# Reading the interface between a nanobody and a DUF3168 protein

The nanobody covered a stretch of β-strands and an adjoining loop on its target, a DUF3168 domain-containing protein from Bacillota. The strands offered aromatic and aliphatic side chains, the loop offered exposed backbone, and both carried acidic residues. Nothing was measured at the bench: every structure and outcome here is a computed prediction.

Target sequence: MNVRERLIAALAPMGLEVRLQGSIAENEPLPESFLTYFIVDSPDGNSYEDGPLVSYIRIQLVLYSTKMSFLNSLPQQIFVACRNAGFIRDSRGRDLGYEGDHYGWSMNFITTERNF

Starting nanobody (VHH): QVQLQESGGGLVQPGGSLRLSCAASGDISSIKQRGWYRQSPGKQRELVATISNDGTTNHVYSVKGRFTISRENAKNAWYLQMNSLKPEDTGVYYCHALKGRIRSSWGQGTQVTVSS

Here is the predicted structure of the unmutated complex.
Amino acid sequence: MNVRERLIAALAPMGLEVRLQGSIAENEPLPESFLTYFIVDSPDGNSYEDGPLVSYIRIQLVLYSTKMSFLNSLPQQIFVACRNAGFIRDSRGRDLGYEGDHYGWSMNFITTERNF
Amino acid sequence: QVQLQESGGGLVQPGGSLRLSCAASGDISSIKQRGWYRQSPGKQRELVATISNDGTTNHVYSVKGRFTISRENAKNAWYLQMNSLKPEDTGVYYCHALKGRIRSSWGQGTQVTVSS
């Protein structure tokens, strides 16, 4: 499985809609709670020959909800699910404030992908 | 609202070039970031390149050195110059305008086919 597929599979048990960051249309209805992701390659992995043997992959994950009470438990559940799938926390979660009716909470991760 | 229209897609041989154009109309001042995404057959839509309002560009690793995003403020337009095209670049290319962290406007897409 590639990193995107591994991430989506890890998050599937949460029962939340998972969308690519920036993919939601201007008039599209939003669920009460959902996740967005963004995956950025980082080519600073180790290398022996003609390129890195592994790539470090940074994941930006945001939990959006209309109910701030979901922030008491969902971030920890997401961390556990992602950790069990090989995603390591890159930073503490960050409060993003509201966009429209949804409060945003960001969670960043790093993982590796073998190049061969 | 913001309306986007792509042009410049087509069929090219491997190693060839195409230039995609995106024309924007409507509430242009609401746009926070401009970009291009693509969707290959059987895959999810993925980021290709972005350009910020200050002119800072970002390109995904797979297209660095081959693709260049640019912007023409006077025409409310941005472009994707695609050089050294490969069969794996085949897909539908969408221009994209981010209006916040959640909401975006999309064009209808233009087909790019790279085959011999």

Residues are numbered sequentially along each chain, without an antibody scheme. The binder's CDR3 ran along the target loop from Gly22 to Leu30 and reached target Phe34, Tyr64, Leu96 and Glu99. Its framework rested on target Arg4, Leu20, Phe38 and Pro43, among others. Each candidate was made from the working design, the best so far, and compared with it.

## 1. p.Arg101Pro

Arg101, in CDR3, formed a salt bridge with target Glu99, lay against target Leu96 and hydrogen-bonded to the backbone of Leu96 and Gly97. With proline there, predicted binding was weaker, and the mutation was dropped. The candidate could not be placed reliably on the target. Proline lacks both the charge and the hydrogen-bond donors of arginine, which probably contributed.

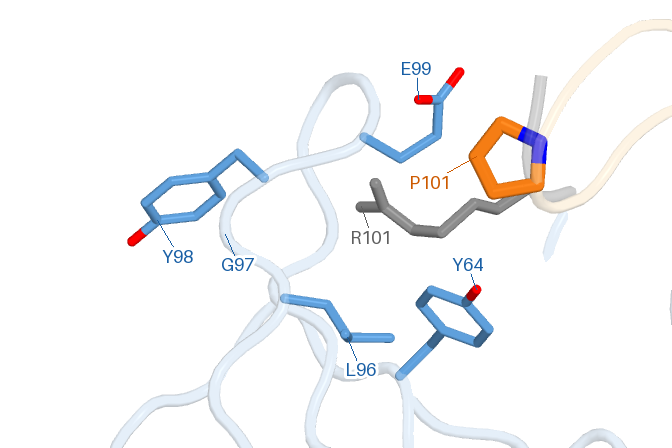
The p.Arg101Pro site, with the old side chain in gray, the new one in orange and target residues, including Leu96, Gly97 and Glu99, in blue. In every panel, a dashed line is a polar contact in that particular model; the text counts only contacts that most of the models share.

## 2. p.Lys32Arg

Lys32, in CDR1, had no consistent contact with the target. The arginine candidate ranked about level, so lysine stayed. Arginine found no lasting partner either, although binder Tyr61 picked up a contact with target Asp41. Exchanging one cation for another outside the contact surface presumably mattered little.

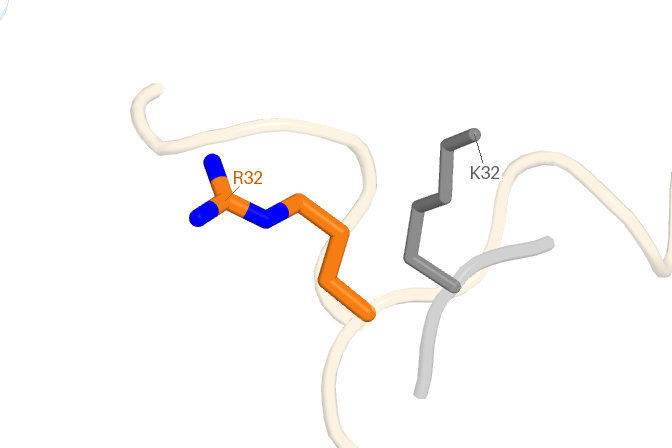
The p.Lys32Arg site, with no target residue near enough to be drawn.

## 3. p.Lys99Tyr and p.Arg101Ile

These mutations replaced two CDR3 cations: Lys99, paired with target Glu26, and Arg101, paired with target Glu99. The candidate was inferior by the score and was set aside. No trustworthy pose emerged. Losing two salt bridges to an acidic surface was a plausible cause, but the share of each mutation could not be separated.

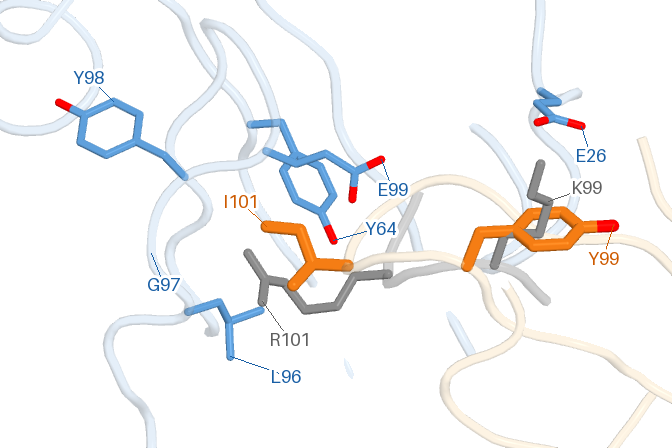
The p.Lys99Tyr and p.Arg101Ile sites, with target Glu26, Leu96 and Glu99.

## 4. p.Ser104Asp

Ser104, in CDR3, hydrogen-bonded to the backbone of target Gly22, while its main chain paired with target Ile24 and Glu26. Aspartate was predicted to impair binding and was not kept. Its contacts were too uncertain to read. A larger, charged side chain would probably sit badly so close to backbone carbonyls and a glutamate.

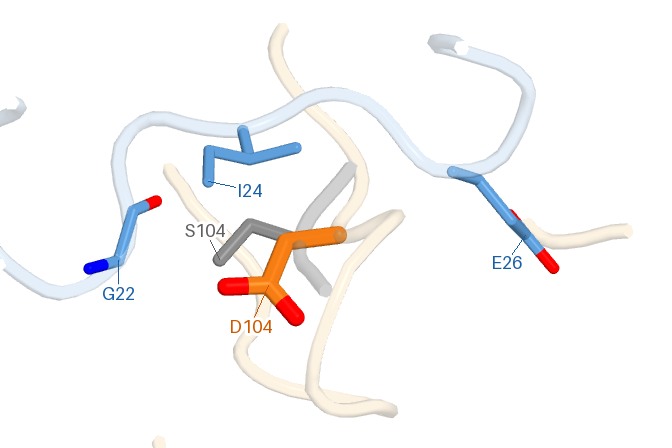
The p.Ser104Asp variant laid onto the earlier design's pose, with target Gly22, Ile24 and Glu26.

## 5. p.Ile102Phe and p.Ser104Asn

Ile102, in CDR3, sat in a largely hydrophobic pocket of target Ile24, Leu30, Phe34, Tyr64 and Glu99, and binder Ser104 held the target loop's backbone. The double mutant ranked lower, leaving the working design unchanged. It had no convincing placement on the target. Both replacements added bulk, so crowding at either site could have been responsible.

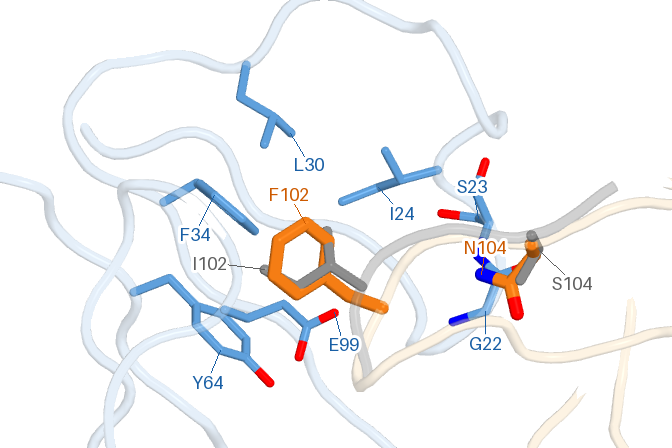
The p.Ile102Phe and p.Ser104Asn sites, with target Gly22, Ile24, Leu30, Phe34 and Tyr64.

## 6. p.Ser104Gly

This mutation removed the side chain of binder Ser104, whose hydroxyl had bonded to the backbone of target Gly22. The modelled interaction got stronger, and the candidate became the working design.

Gly104 made main-chain hydrogen bonds with target Gly22 and Ile24. Binder Ile102 gained a backbone bond with target Ile24, and binder Arg101 a hydrogen bond to target Tyr64. Glycine's small size and conformational freedom probably let the two backbones fit together more closely.

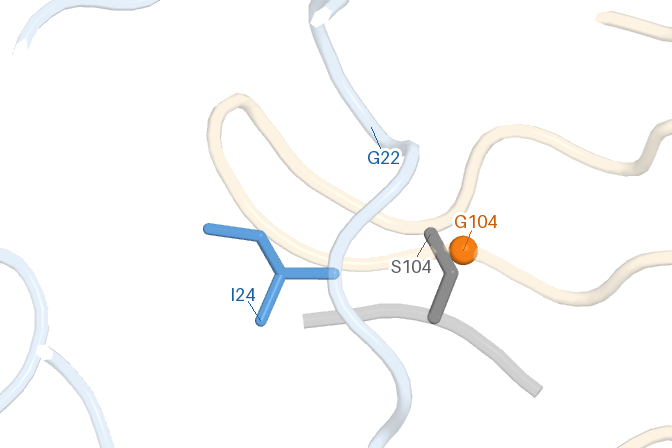
The p.Ser104Gly site, with target Gly22 and Ile24.

## 7. p.Arg101Trp and p.Gly104Ser

Binder Arg101 now engaged target Tyr64, Leu96 and Glu99, and binder Gly104 paired with target Gly22 and Ile24. Introducing tryptophan while restoring serine weakened predicted binding, and neither was retained. The pose was unresolved. Serine had already ranked below glycine, so the effect of tryptophan itself remained unknown.

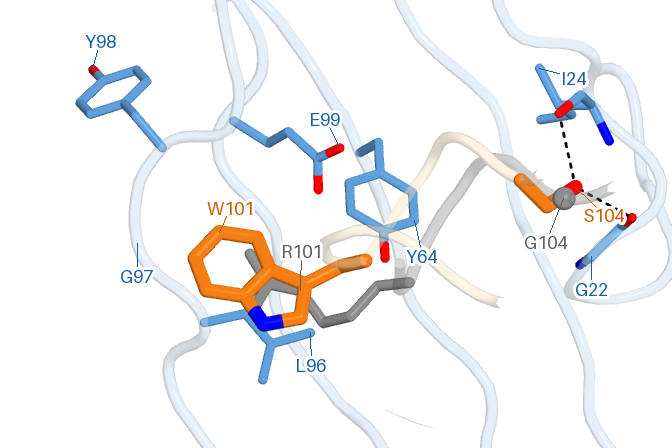
The p.Arg101Trp and p.Gly104Ser sites, with target Gly22, Ile24, Tyr64, Leu96 and Glu99.

## 8. p.Ile102Val

Binder Ile102 was surrounded by target Ile24, Leu30, Phe34, Tyr64 and Glu99, with a backbone bond to Ile24. Valine left predicted binding essentially unchanged, and isoleucine stayed. The shorter side chain no longer reached Leu30 but kept the other contacts, while binder Arg101 lost its bond to target Tyr64. Apparently the pocket did not have to be filled completely.

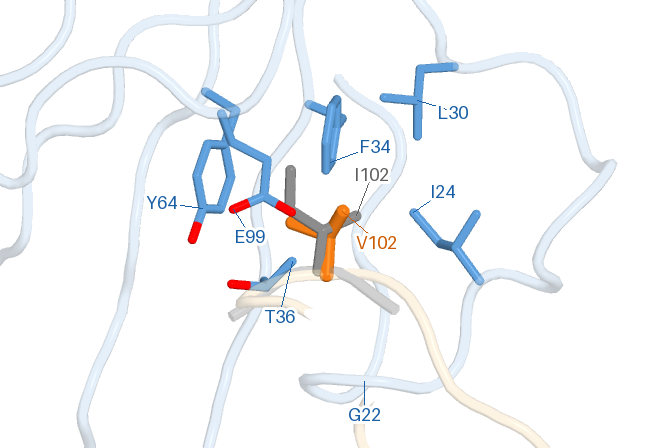
The p.Ile102Val site, with target Ile24, Leu30, Phe34 and Tyr64.

## 9. p.Ile102Thr

Here a polar side chain replaced binder Ile102 in the same hydrophobic pocket. The candidate was comparable by the score and was not adopted. Thr102 gave up packing against target Ile24 and Leu30, but hydrogen-bonded to target Glu99 and paired its backbone with target Gly22, Ser23 and Ile24. The polar bonds may have offset the lost packing, and threonine preserved isoleucine's β-branched shape.

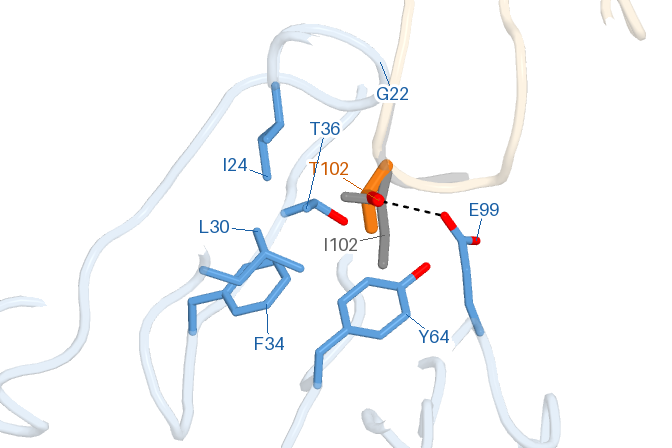
The p.Ile102Thr site, with target Gly22, Ile24, Phe34, Tyr64 and Glu99.

## 10. p.Gly104Glu

Binder Gly104 lay backbone to backbone with target Gly22 and Ile24. With glutamate, the candidate ranked far lower and was discarded. No dependable pose was found, but the result agreed with the order of glycine over serine over aspartate. There seemed to be little room for a side chain here, particularly an acidic one.

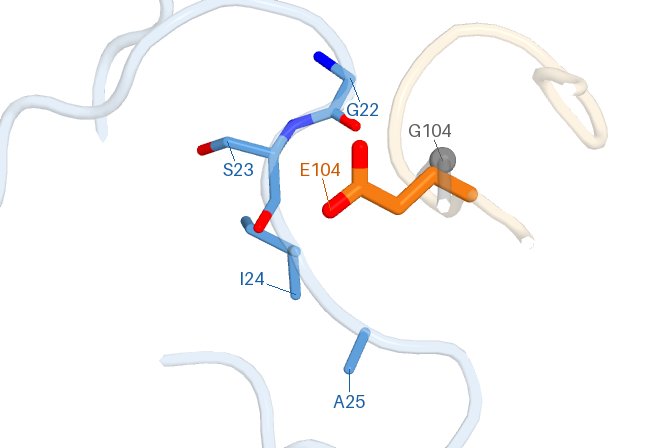
The p.Gly104Glu site, with target Gly22, Ser23, Ile24 and Ala25.

## 11. p.Ile102Leu

Binder Ile102, which both touched target Ile24 and bonded to its backbone, was exchanged for its isomer. The modelled interaction got weaker, so isoleucine remained.

Leucine still met target Phe34, Tyr64 and Glu99, but lost Leu30 and both interactions with Ile24. Elsewhere, binder Gln1 and Gln44 lost packing against target Glu26 and Arg4, respectively, and binder Arg101 lost its bond to target Tyr64. Since valine and threonine had kept the Ile24 backbone bond, β-branching may have helped hold this stretch of CDR3 extended.

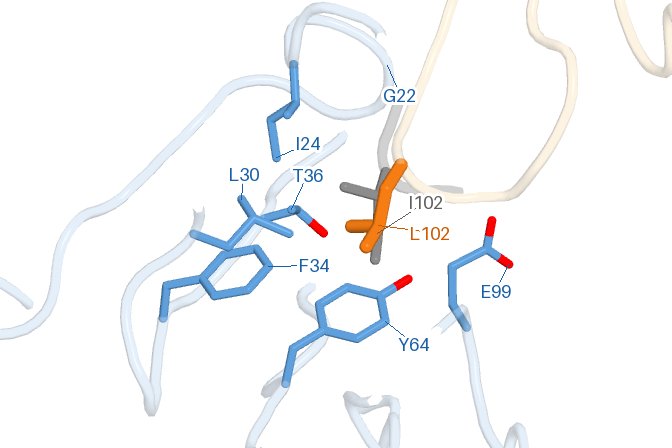
The p.Ile102Leu site, with target Ile24, Leu30, Phe34, Tyr64 and Glu99.

## 12. p.Thr50Gln

Thr50, in CDR2, made no persistent contact with the target. Glutamine was predicted to improve binding and was carried forward. It only grazed target Phe38, while two hydrogen bonds disappeared, from binder Gln44 to target Arg4 and from binder Arg101 to target Tyr64. Longer reach may have helped, but the contacts did not really explain the gain.

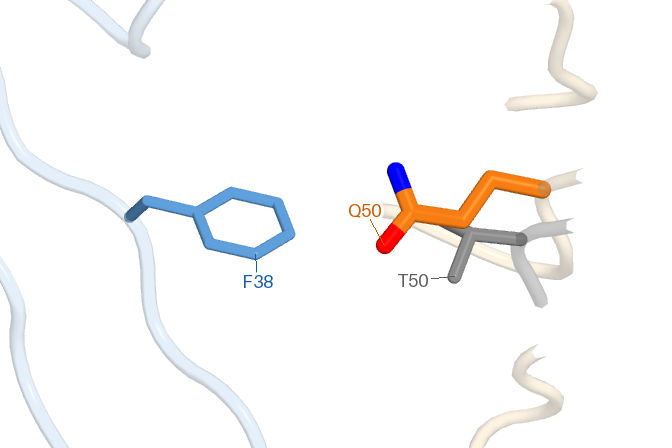
The p.Thr50Gln site, with target Phe38.

## 13. p.Asn58Leu

Asn58, also in CDR2, just brushed target Val40. The leucine candidate was superior by the score and became the working design. Leu58 settled against Val40, although binder Ile102 and Trp106 lost bonds to the backbone of target Ile24 and Ser23, respectively. A hydrocarbon side chain probably suited the valine better than an amide, which is costly to remove from water.

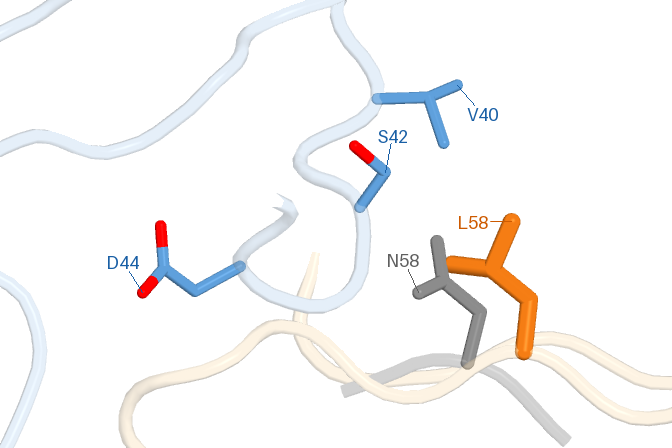
The p.Asn58Leu site, with target Val40, Ser42 and Asp44.

## 14. p.Arg103Ile

Arg103, in CDR3, hydrogen-bonded to the backbone of target Ala25, Glu26 and Glu28 and leaned on Glu26 and Leu30. Isoleucine ranked about the same, and arginine was retained. Ile103 kept only the packing against Glu26. Binder Lys99 stopped packing there, and binder Ile102 lost a backbone bond with target Gly22. The contacts alone did not account for the tie; perhaps arginine's bonds were worth little more than bonds to water.

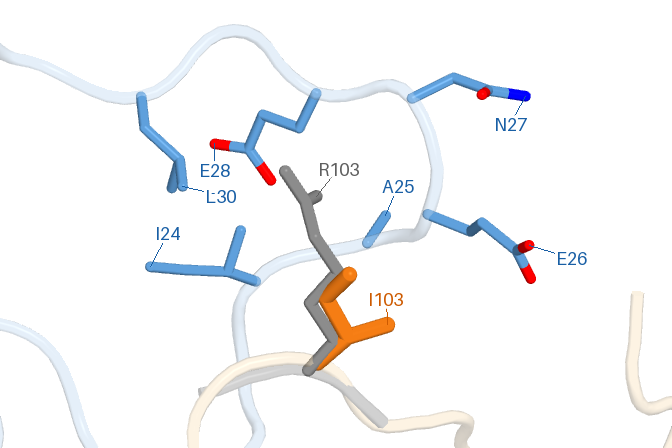
The p.Arg103Ile site, with target Ala25, Glu26, Glu28 and Leu30.

## 15. p.His59Tyr and p.Leu98Met

His59, in CDR2, had no regular target partner, and Leu98, in CDR3, made only glancing contact with target Gln21 and Gly22. Predicted binding was stronger with the pair, and both entered the working design.

Met98 lay against Gln21 and Gly22, while Tyr59 skimmed target Asp41. The backbone pairing also shifted: target Gly22 switched from binder Ile102 to Arg101, and Ile102 paired with target Ser23 and Ile24. Arg101 lost its bond to the backbone of target Leu96. Flexible methionine may have let CDR3 reseat itself, but neither mutation was tried alone, so the credit could not be divided.

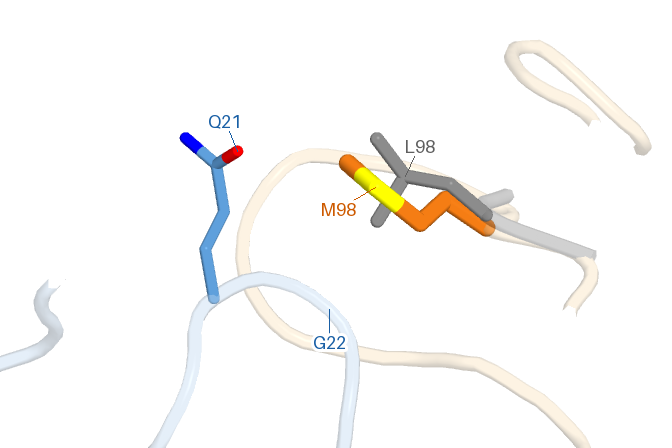
The p.Leu98Met site, with target Gln21 and Gly22.

## 16. p.Arg101Ser

Binder Arg101 now rested its side chain on target Leu96 and used its main chain to bond with target Gly22 and Glu99. The serine candidate ranked lower and was dropped. Both main-chain bonds survived, but the Leu96 contact did not. This suggested that arginine's length, and perhaps its charge near target Glu99, still counted.

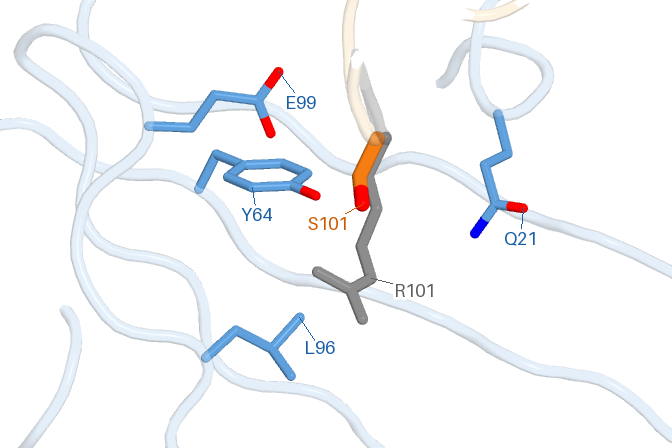
The p.Arg101Ser site, with target Gln21, Tyr64, Leu96 and Glu99.

## 17. p.Arg101Glu

This mutation reversed the charge of binder Arg101, with its contacts to target Gly22, Leu96 and Glu99. Predicted binding was far weaker, and arginine stayed. Glu101 kept the Gly22 backbone bond and added a hydrogen bond to target Gln21, but lost Leu96 and Glu99. Binder Ile102 also lost its bond to target Glu99. Repulsion between the two glutamates would explain why this cost more than serine.

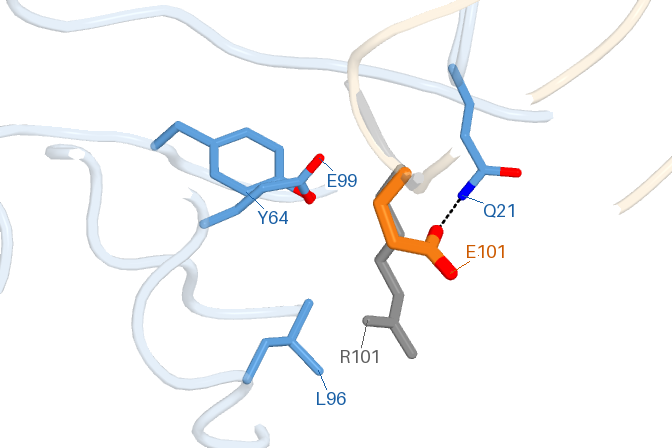
The p.Arg101Glu site, with target Gln21, Tyr64, Leu96 and Glu99.

## The best design and what the target wanted

The best design was candidate 15, which carried p.Thr50Gln, p.Asn58Leu, p.His59Tyr, p.Leu98Met and p.Ser104Gly. It ranked far higher than the starting nanobody, and its interface was predicted with confidence.

Final sequence: QVQLQESGGGLVQPGGSLRLSCAASGDISSIKQRGWYRQSPGKQRELVAQISNDGTTLYVYSVKGRFTISRENAKNAWYLQMNSLKPEDTGVYYCHAMKGRIRGSWGQGTQVTVSS

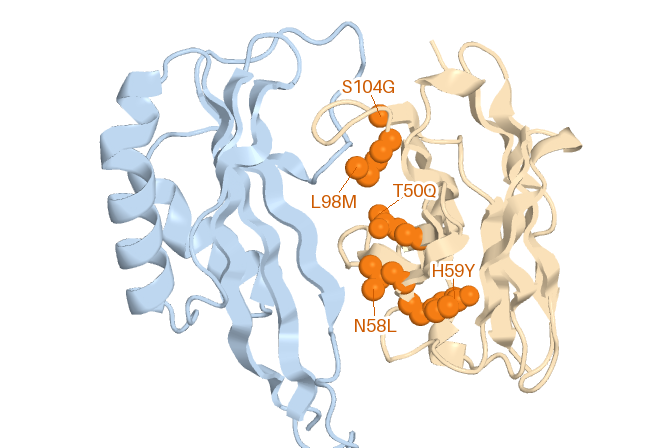
The whole final complex, with the target in pale blue, the binder in pale orange and the side chains that differ from the start as orange spheres.

The predictions favored a CDR3 that paired its backbone with target Gly22 to Ile24. That went with glycine at binder position 104, a β-branched residue at 102 facing target Phe34 and Tyr64, and a long, positive arginine at 101 beside target Leu96 and Glu99. Binder Lys99 kept its salt bridge to target Glu26 but was never tested alone, while position 103 tolerated isoleucine.

Around this core, the predictions favored covering target Phe38 and Val40 with glutamine at binder position 50 and hydrophobic leucine at 58, alongside framework Leu47. Binder Met98 and Tyr59 were favored as a pair. The changes to avoid, by the same predictions, were leucine at 102, proline or serine at 101 and, above all, an acidic side chain at 101 or 104.